The starting design is a 69-residue minibinder that lays three helices against a helical face of its target, a hemerythrin protein from Herbaspirillum.

Target sequence: MSTSTQERIFAEIEEMVREHQLILEEFARLAVVPPAEFAPVYAGLLGRIEADFRAEESIMEQIDYPDLQNHLRDHAGLLGILHKARPYIDEGDMSFAEMIRASMPMMLVHHMNSMDMLLADAIARFITKDSEHGQ

Starting binder: SDEEADDQWREVFRKMLGEDAEIDDEKFEKLKEIALRMLREVKEVLENGGDVDVAIDLIFKFYDEIMKQ

Computed backbone of the complex, before any changes:
């Protein structure tokens, strides 16, 4: 196996795509869970989002992504909101539960479709350039 | 992929407003305009001092605006 760096990058892209799908599925579940189950489902979803962001950050470092710092700031902002809401959700605050159910998919979809699409383009160019040299 | 983004936005709005909600193209563009305005204002707050409580207040405000559509 002569392209272990490419294999790692492909694996990170696949994980990013899988985590996006799982996040969207979890938001669908959040819409229908009873109030008593909302907090543990939210905790699982927060963990998935953290894993997704960590995987993206790892890829950005591996390819020396120029816009890394802006991406990190966007991640920190989104996580800040999610973490601030956590104690209210744990206490059963219905206003925070409703706000999160409605608003976080909007914020995550926007993040994924704006910043993550640019990252995907950068990854594809990195792999294409490396593939040309490996001829 | 503007098409994939729009599909995701429509699904988000359907879940917010209910499965039976009628979202034609005119209503969709209105909801999307409200959502994008919220996202811009929240980002500005977080970048200009990072007061998450202000950002959360903005999100509640825009949620109420969307639900009135």
């Amino acid at each position: 196996m002569s392209t272990s760096t490419q294999e790692r990058i492909f694996a990170e892209i696949e994980e990013m795509v899988r985590e996006h799908q799982l996040i969207l599925e979890e938001f669908a579940r959040l819409a229908v869970v009873p109030p008593a189950e909302f907090a543990p489902v939210y905790a699982g979803l927060l963990g998935r989002i953290e894993a997704d962001f960590r995987a993206e950050e790892s890829i950005m470092e591996q390819i020396d992504y120029p816009d890394l710092q802006n991406h990190l700031r966007d991640h920190a902002g989104l996580l800040g909101i999610l973490h601030k809401a956590r104690p209210y959700i744990d206490e059963g605050d219905m206003s925070f539960a409703e706000m999160i159910r409605a608003s976080m998919p909007m914020m995550l979809v926007h993040h994924m479709n704006s910043m993550d699409m640019l990252l995907a383009d950068a990854i594809a160019r990195f792999i294409t350039k490396d593939s040309e040299h490996g001829q | 992929s503007d098409e994939e983004a729009d599909d995701q936005w429509r699904e988000v709005f359907r879940k917010m407003l209910g499965e039976d909600a009628e979202i034609d193209d005119e209503k969709f563009e209105k909801l999307k305009e409200i959502a994008l305005r919220m996202l811009r204002e929240v980002k500005e707050v977080l970048e200009n001092g990072g007061d998450v409580d202000v950002a959360i207040d903005l999100i509640f405000k825009f949620y109420d605006e969307i639900m009135k559509q």

Binder helix 1 runs along the target from Ala102 to Asn113. Helix 2 meets target Met106, Met107, His110 and Gly77, while helix 3 covers a patch that includes target Ile81, Lys84, Phe96 and Met99. All structures and binding effects here are computed, not measured. Each mutation is made in the incumbent, the best binder so far, and judged against it.

Q: Assume p.Ala35Val is introduced in helix 2. Is binding predicted to drop?

A: Yes, it is predicted to drop. Alanine only grazes target Met106, whereas valine rests against it, and binder Met38 loses its own contact with that methionine. The branched side chain may simply displace a useful neighbour.

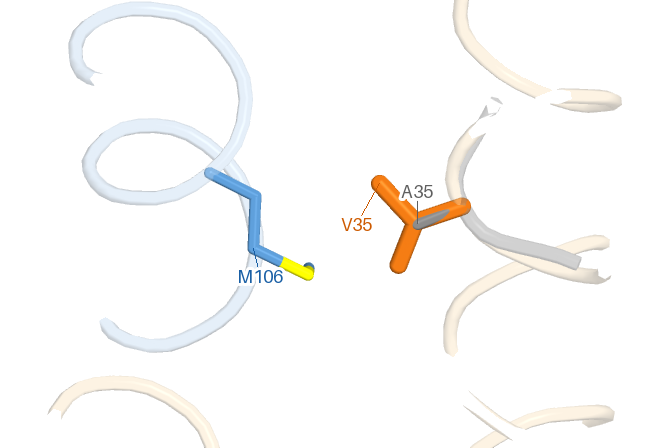
The p.Ala35Val site, with the old side chain in gray, the new one in orange and target Met106 in blue. Here and below, any dashes link polar atoms that lie close in one sampled model; the description keeps to bonds found in a majority of the models.

Q: Is p.Met38Arg, in helix 2, expected to enhance or reduce affinity?

A: It is expected to reduce it. Methionine lies against target Met106, but arginine finds no lasting partner. Binder Phe13 and Phe62 reach Met106 as Ile66 leaves it, and binder Glu47 nears the like-charged target Asp74. A charge probably suits this greasy spot poorly.

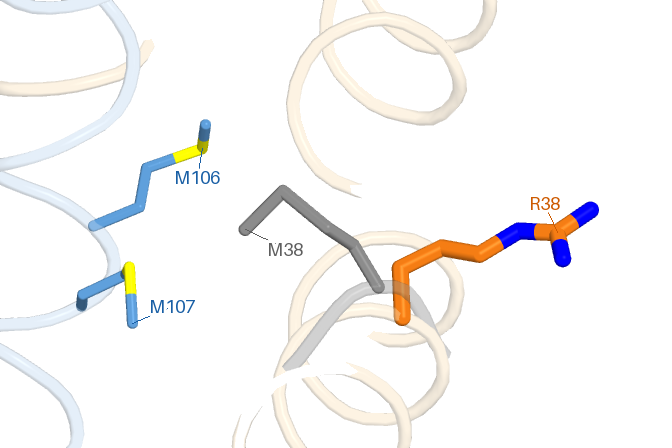
Mutation p.Met38Arg beside target Met106 and Met107.

Q: After p.Ala35Leu in helix 2, does the modelled binder attach better?

A: No, it is predicted to attach far less well. The light touch of alanine on target Met106 has no counterpart to inspect, because the mutant cannot be placed reliably. Together with the valine result, this suggests that position 35 has little spare room.

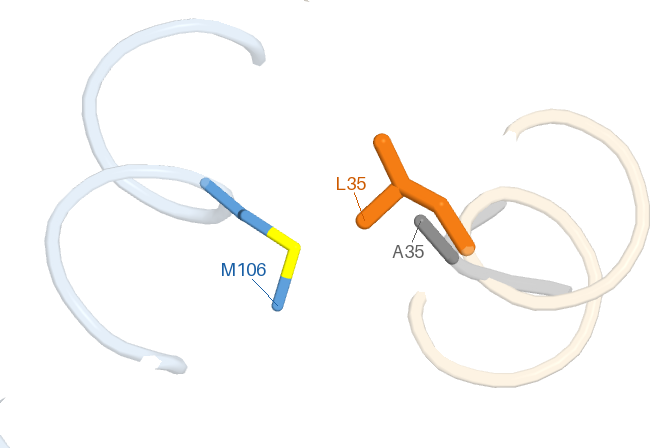
Mutation p.Ala35Leu with target Met106.

Q: Suppose helix 1 carries p.Ala5Arg. Is binding predicted to fall?

A: Yes, it is predicted to fall. Arginine keeps alanine's contact with target Asn113 and adds a hydrogen bond to its backbone, but binder Trp9 loses target Val109. The new bond may not repay the lost nonpolar packing.

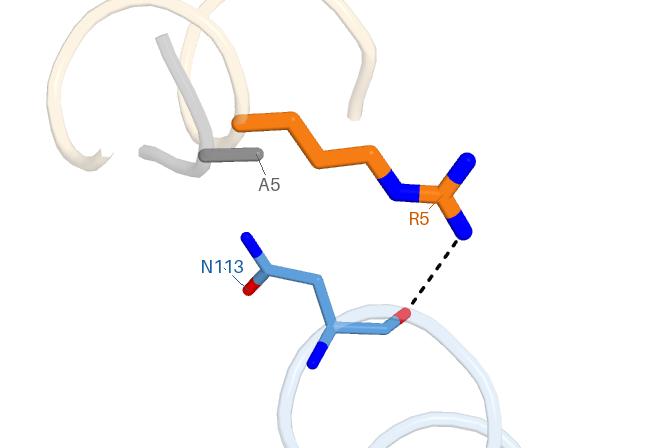
Mutation p.Ala5Arg next to target Asn113.

Q: Is p.Val52Leu, in helix 3, expected to raise or lower affinity?

A: It is expected to raise it, and this mutant becomes the incumbent. Leucine retains valine's contacts with target Ile81 and Lys84 and extends to Gly80, although binder Ala5 slips from target Asn113. Glycine leaves a shallow hollow on a helix, which the longer side chain plausibly fills.

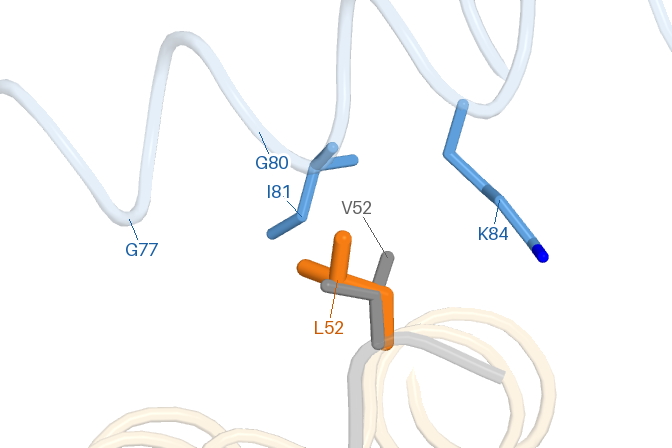
Mutation p.Val52Leu among target Gly77, Gly80, Ile81 and Lys84.

Q: Could you say whether p.Leu39Gln, in helix 2, improves predicted attachment?

A: It does not: predicted attachment is far weaker. Leucine sits against target Met107 and His110, while glutamine merely brushes Met106, and the binder lies differently on the target. The polar amide seems to remove a hydrophobic anchor.

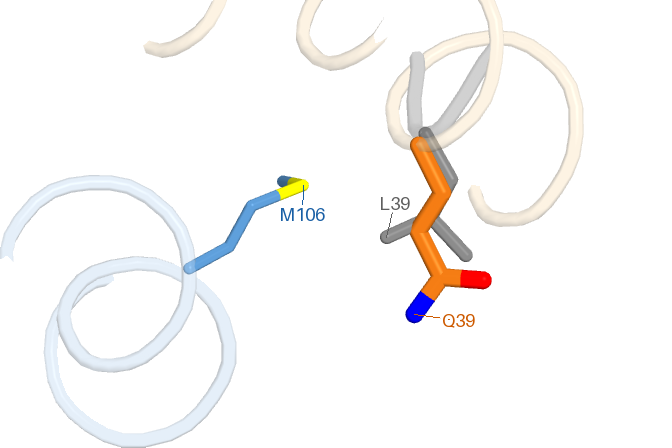
Mutation p.Leu39Gln near target Met106, with the old binder overlaid on the new pose.

Q: Assume p.Phe60Lys is introduced in helix 3. Is binding predicted to drop?

A: No, it is predicted to rise, and Lys60 joins Leu52 in the incumbent. Phenylalanine contacts target Phe96 and Met99, and lysine keeps only Met99. Binder Ala5 regains target Asn113, while binder Ile59 loses target Met99. Lysine can pack with its hydrocarbon stem and leave its charge in water, but the contacts do not explain the gain.

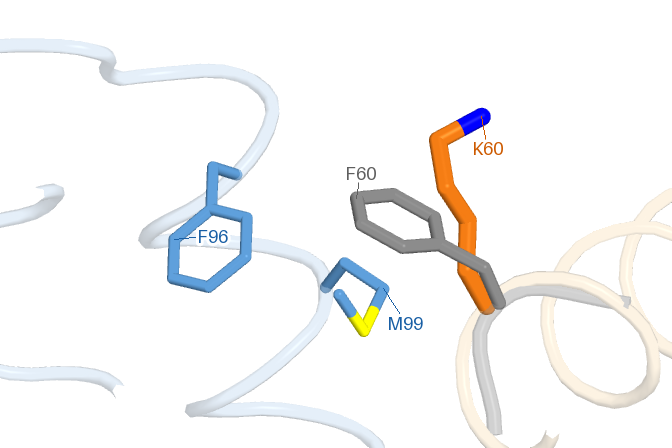
Mutation p.Phe60Lys beside target Phe96 and Met99.

Q: Is p.Ile56Phe, in helix 3, expected to enhance or reduce affinity?

A: It is expected to reduce it sharply. Isoleucine meets target Lys84 and Phe96. The ring keeps Phe96 and trades Lys84 for target Ala85, Tyr88 and Ile100, while binder Leu52 loses target Ile81. Its bulk may disturb the seating of the helix.

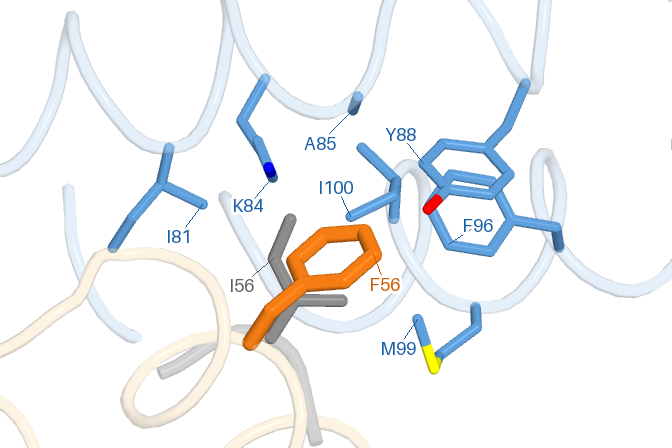
Mutation p.Ile56Phe amid target residues including Lys84, Ala85, Tyr88, Phe96 and Ile100.

Q: After p.Tyr63Leu in helix 3, does the modelled binder attach better?

A: No, it is predicted to attach much less well. Leucine preserves tyrosine's contacts with target Met99 and Ala102 and adds Ser103. Binder Ile56 and Ile59 also gain target Met99, and Ile59 reaches target Met107. These gains leave the decline unexplained, though the flat ring may fit in a way leucine cannot.

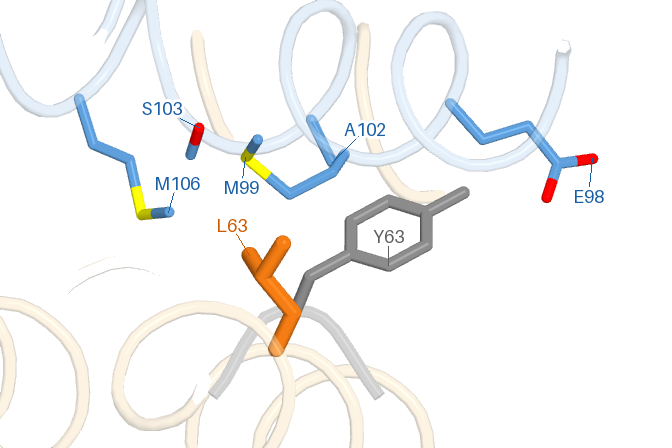
Mutation p.Tyr63Leu with target Glu98, Met99, Ala102, Ser103 and Met106.

Q: Suppose helix 3 carries p.Ile59Gln. Is binding predicted to fall?

A: Yes, it is predicted to fall steeply. Glutamine keeps isoleucine's contact with target Ile81, reaches Met107 and hydrogen-bonds to Ser103, and binder Ile56 also gains target Ile81. Burying an amide among nonpolar side chains probably costs more than the bond returns.

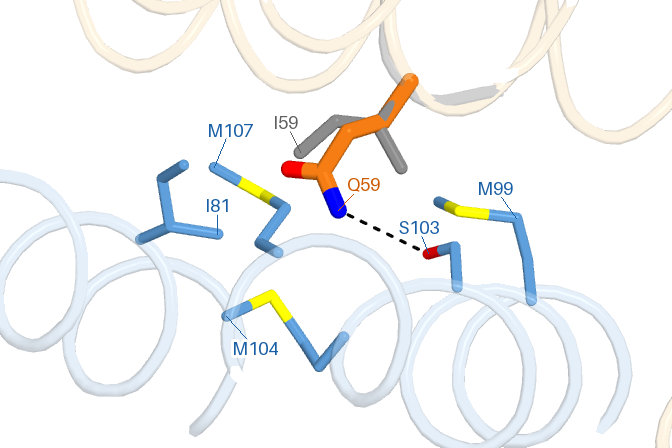
Mutation p.Ile59Gln among target Ile81, Met99, Ser103, Met104 and Met107.

Q: Is p.Ala5Asp, in helix 1, expected to raise or lower affinity?

A: It is expected to do neither, so the incumbent stays. Alanine's contact with target Asn113 becomes faint with aspartate, suggesting that this contact contributes little.

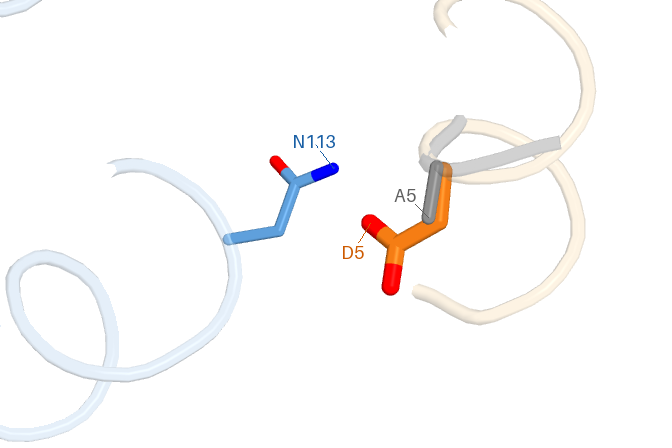
Mutation p.Ala5Asp beside target Asn113.

Q: Could you say whether p.Leu46Ala, in helix 2, improves predicted attachment?

A: It does not: predicted attachment weakens. Leucine covers target Gly77, which alanine scarcely reaches. Binder Leu52 loses target Ile81, though binder Ile59 gains target Met99. As glycine offers no side chain, the binder apparently has to supply the length.

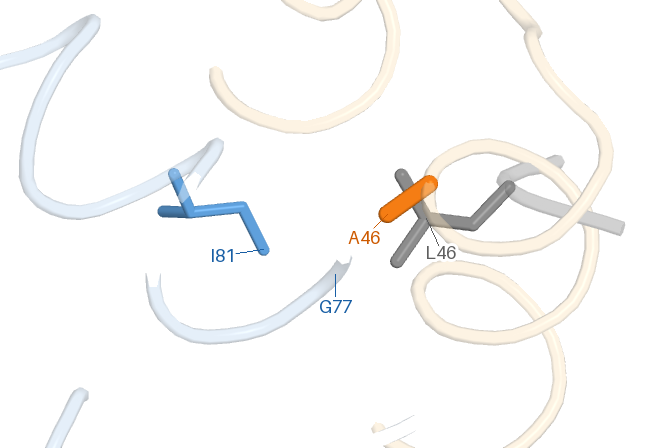
Mutation p.Leu46Ala near target Gly77 and Ile81.

Q: Assume p.Asp53Tyr is introduced in helix 3. Is binding predicted to drop?

A: Yes, a large drop is predicted. Aspartate forms a salt bridge with target Lys84, which neutral tyrosine cannot replace. That loss is a likely cause, but the mutant's placement is too uncertain to show what the ring does.

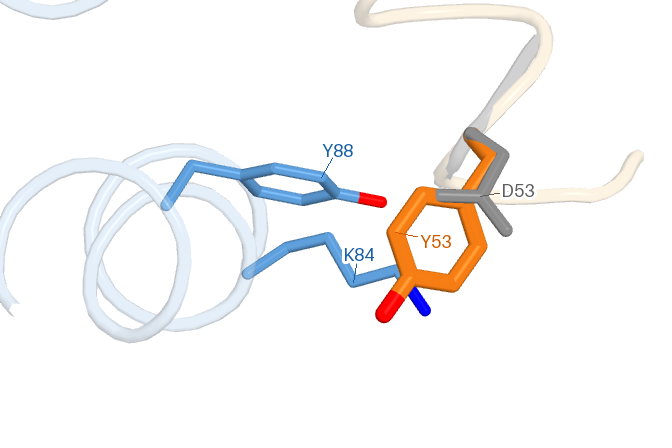
Mutation p.Asp53Tyr with target Lys84 and Tyr88, the mutant overlaid on the earlier design's pose.

Q: Is p.Met38Glu, in helix 2, expected to enhance or reduce affinity?

A: It is expected to reduce it. Glutamate keeps methionine's contact with target Met106 and adds Met107. Binder Ala35 and Ile59 gain target Met106 and Met107 respectively, while binder Met16 and Lys60 lose target Met106 and Met99. Since arginine also fares worse, this methionine-rich patch seems to disfavor either charge.

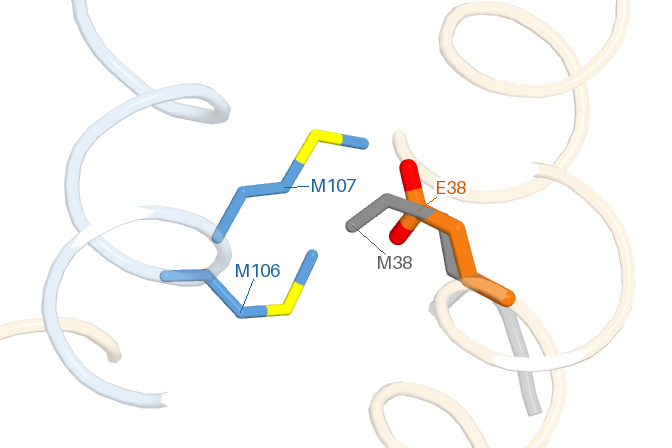
Mutation p.Met38Glu next to target Met106 and Met107.

Q: After p.Ala5Gln in helix 1, does the modelled binder attach better?

A: No, it is predicted to attach about as before, and alanine stays. Both side chains rest against target Asn113, so the extra length and amide appear to add little.

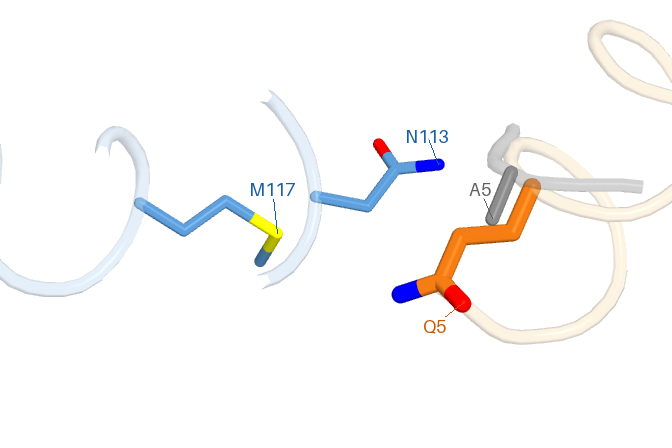
Mutation p.Ala5Gln with target Asn113 and Met117.

Q: Suppose helix 1 carries p.Trp9Tyr. Is binding predicted to fall?

A: No, it is predicted to rise, and this mutant becomes the incumbent. Tyrosine keeps tryptophan's contacts with target Met106, Val109 and His110 and adds a hydrogen bond to His110. Binder Phe13 and Ala35 replace Met16, Met38 and Ile66 against target Met106, and Met38 shifts to target Met107. The gain may come from the bond, from repacking around a smaller ring, or from both.

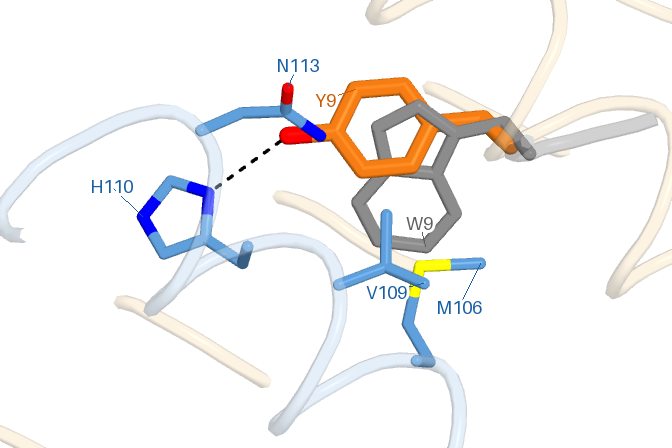
Mutation p.Trp9Tyr among target Met106, Val109, His110 and Asn113.

The best design overall carries p.Val52Leu, p.Phe60Lys and p.Trp9Tyr. It is predicted to bind far better than the start, with a confidently modelled interface.

Final binder: SDEEADDQYREVFRKMLGEDAEIDDEKFEKLKEIALRMLREVKEVLENGGDLDVAIDLIKKFYDEIMKQ

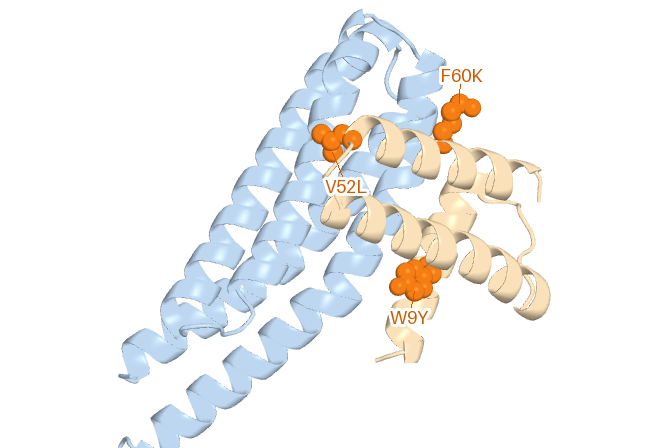
The whole final complex, with the target in pale blue, the binder in pale orange and the mutated side chains as orange spheres.

For this target, the predictions favor well-fitted nonpolar side chains over its methionines and around its Gly77, Gly80 and Ile81. On binder helix 2, that means a small Ala35, an uncharged Met38, a hydrophobic Leu39 and the reach of Leu46. On helix 3, it means leucine at 52, isoleucine at 56 and 59, and the ring of Tyr63. Polar groups are favored at particular sites: binder Tyr9 bonding to target His110, binder Asp53 pairing with target Lys84, and lysine over phenylalanine at binder position 60. Binder position 5 tolerates alanine, aspartate or glutamine, but does less well with arginine.

The changes to avoid in the binder are added bulk at 35 or 56, charge at 38, an amide at 39 or 59, a short side chain at 46, and loss of the acid at 53 or the ring at 63. Extra contacts alone are a poor guide, since several mutants gain them and are still predicted to bind much less well.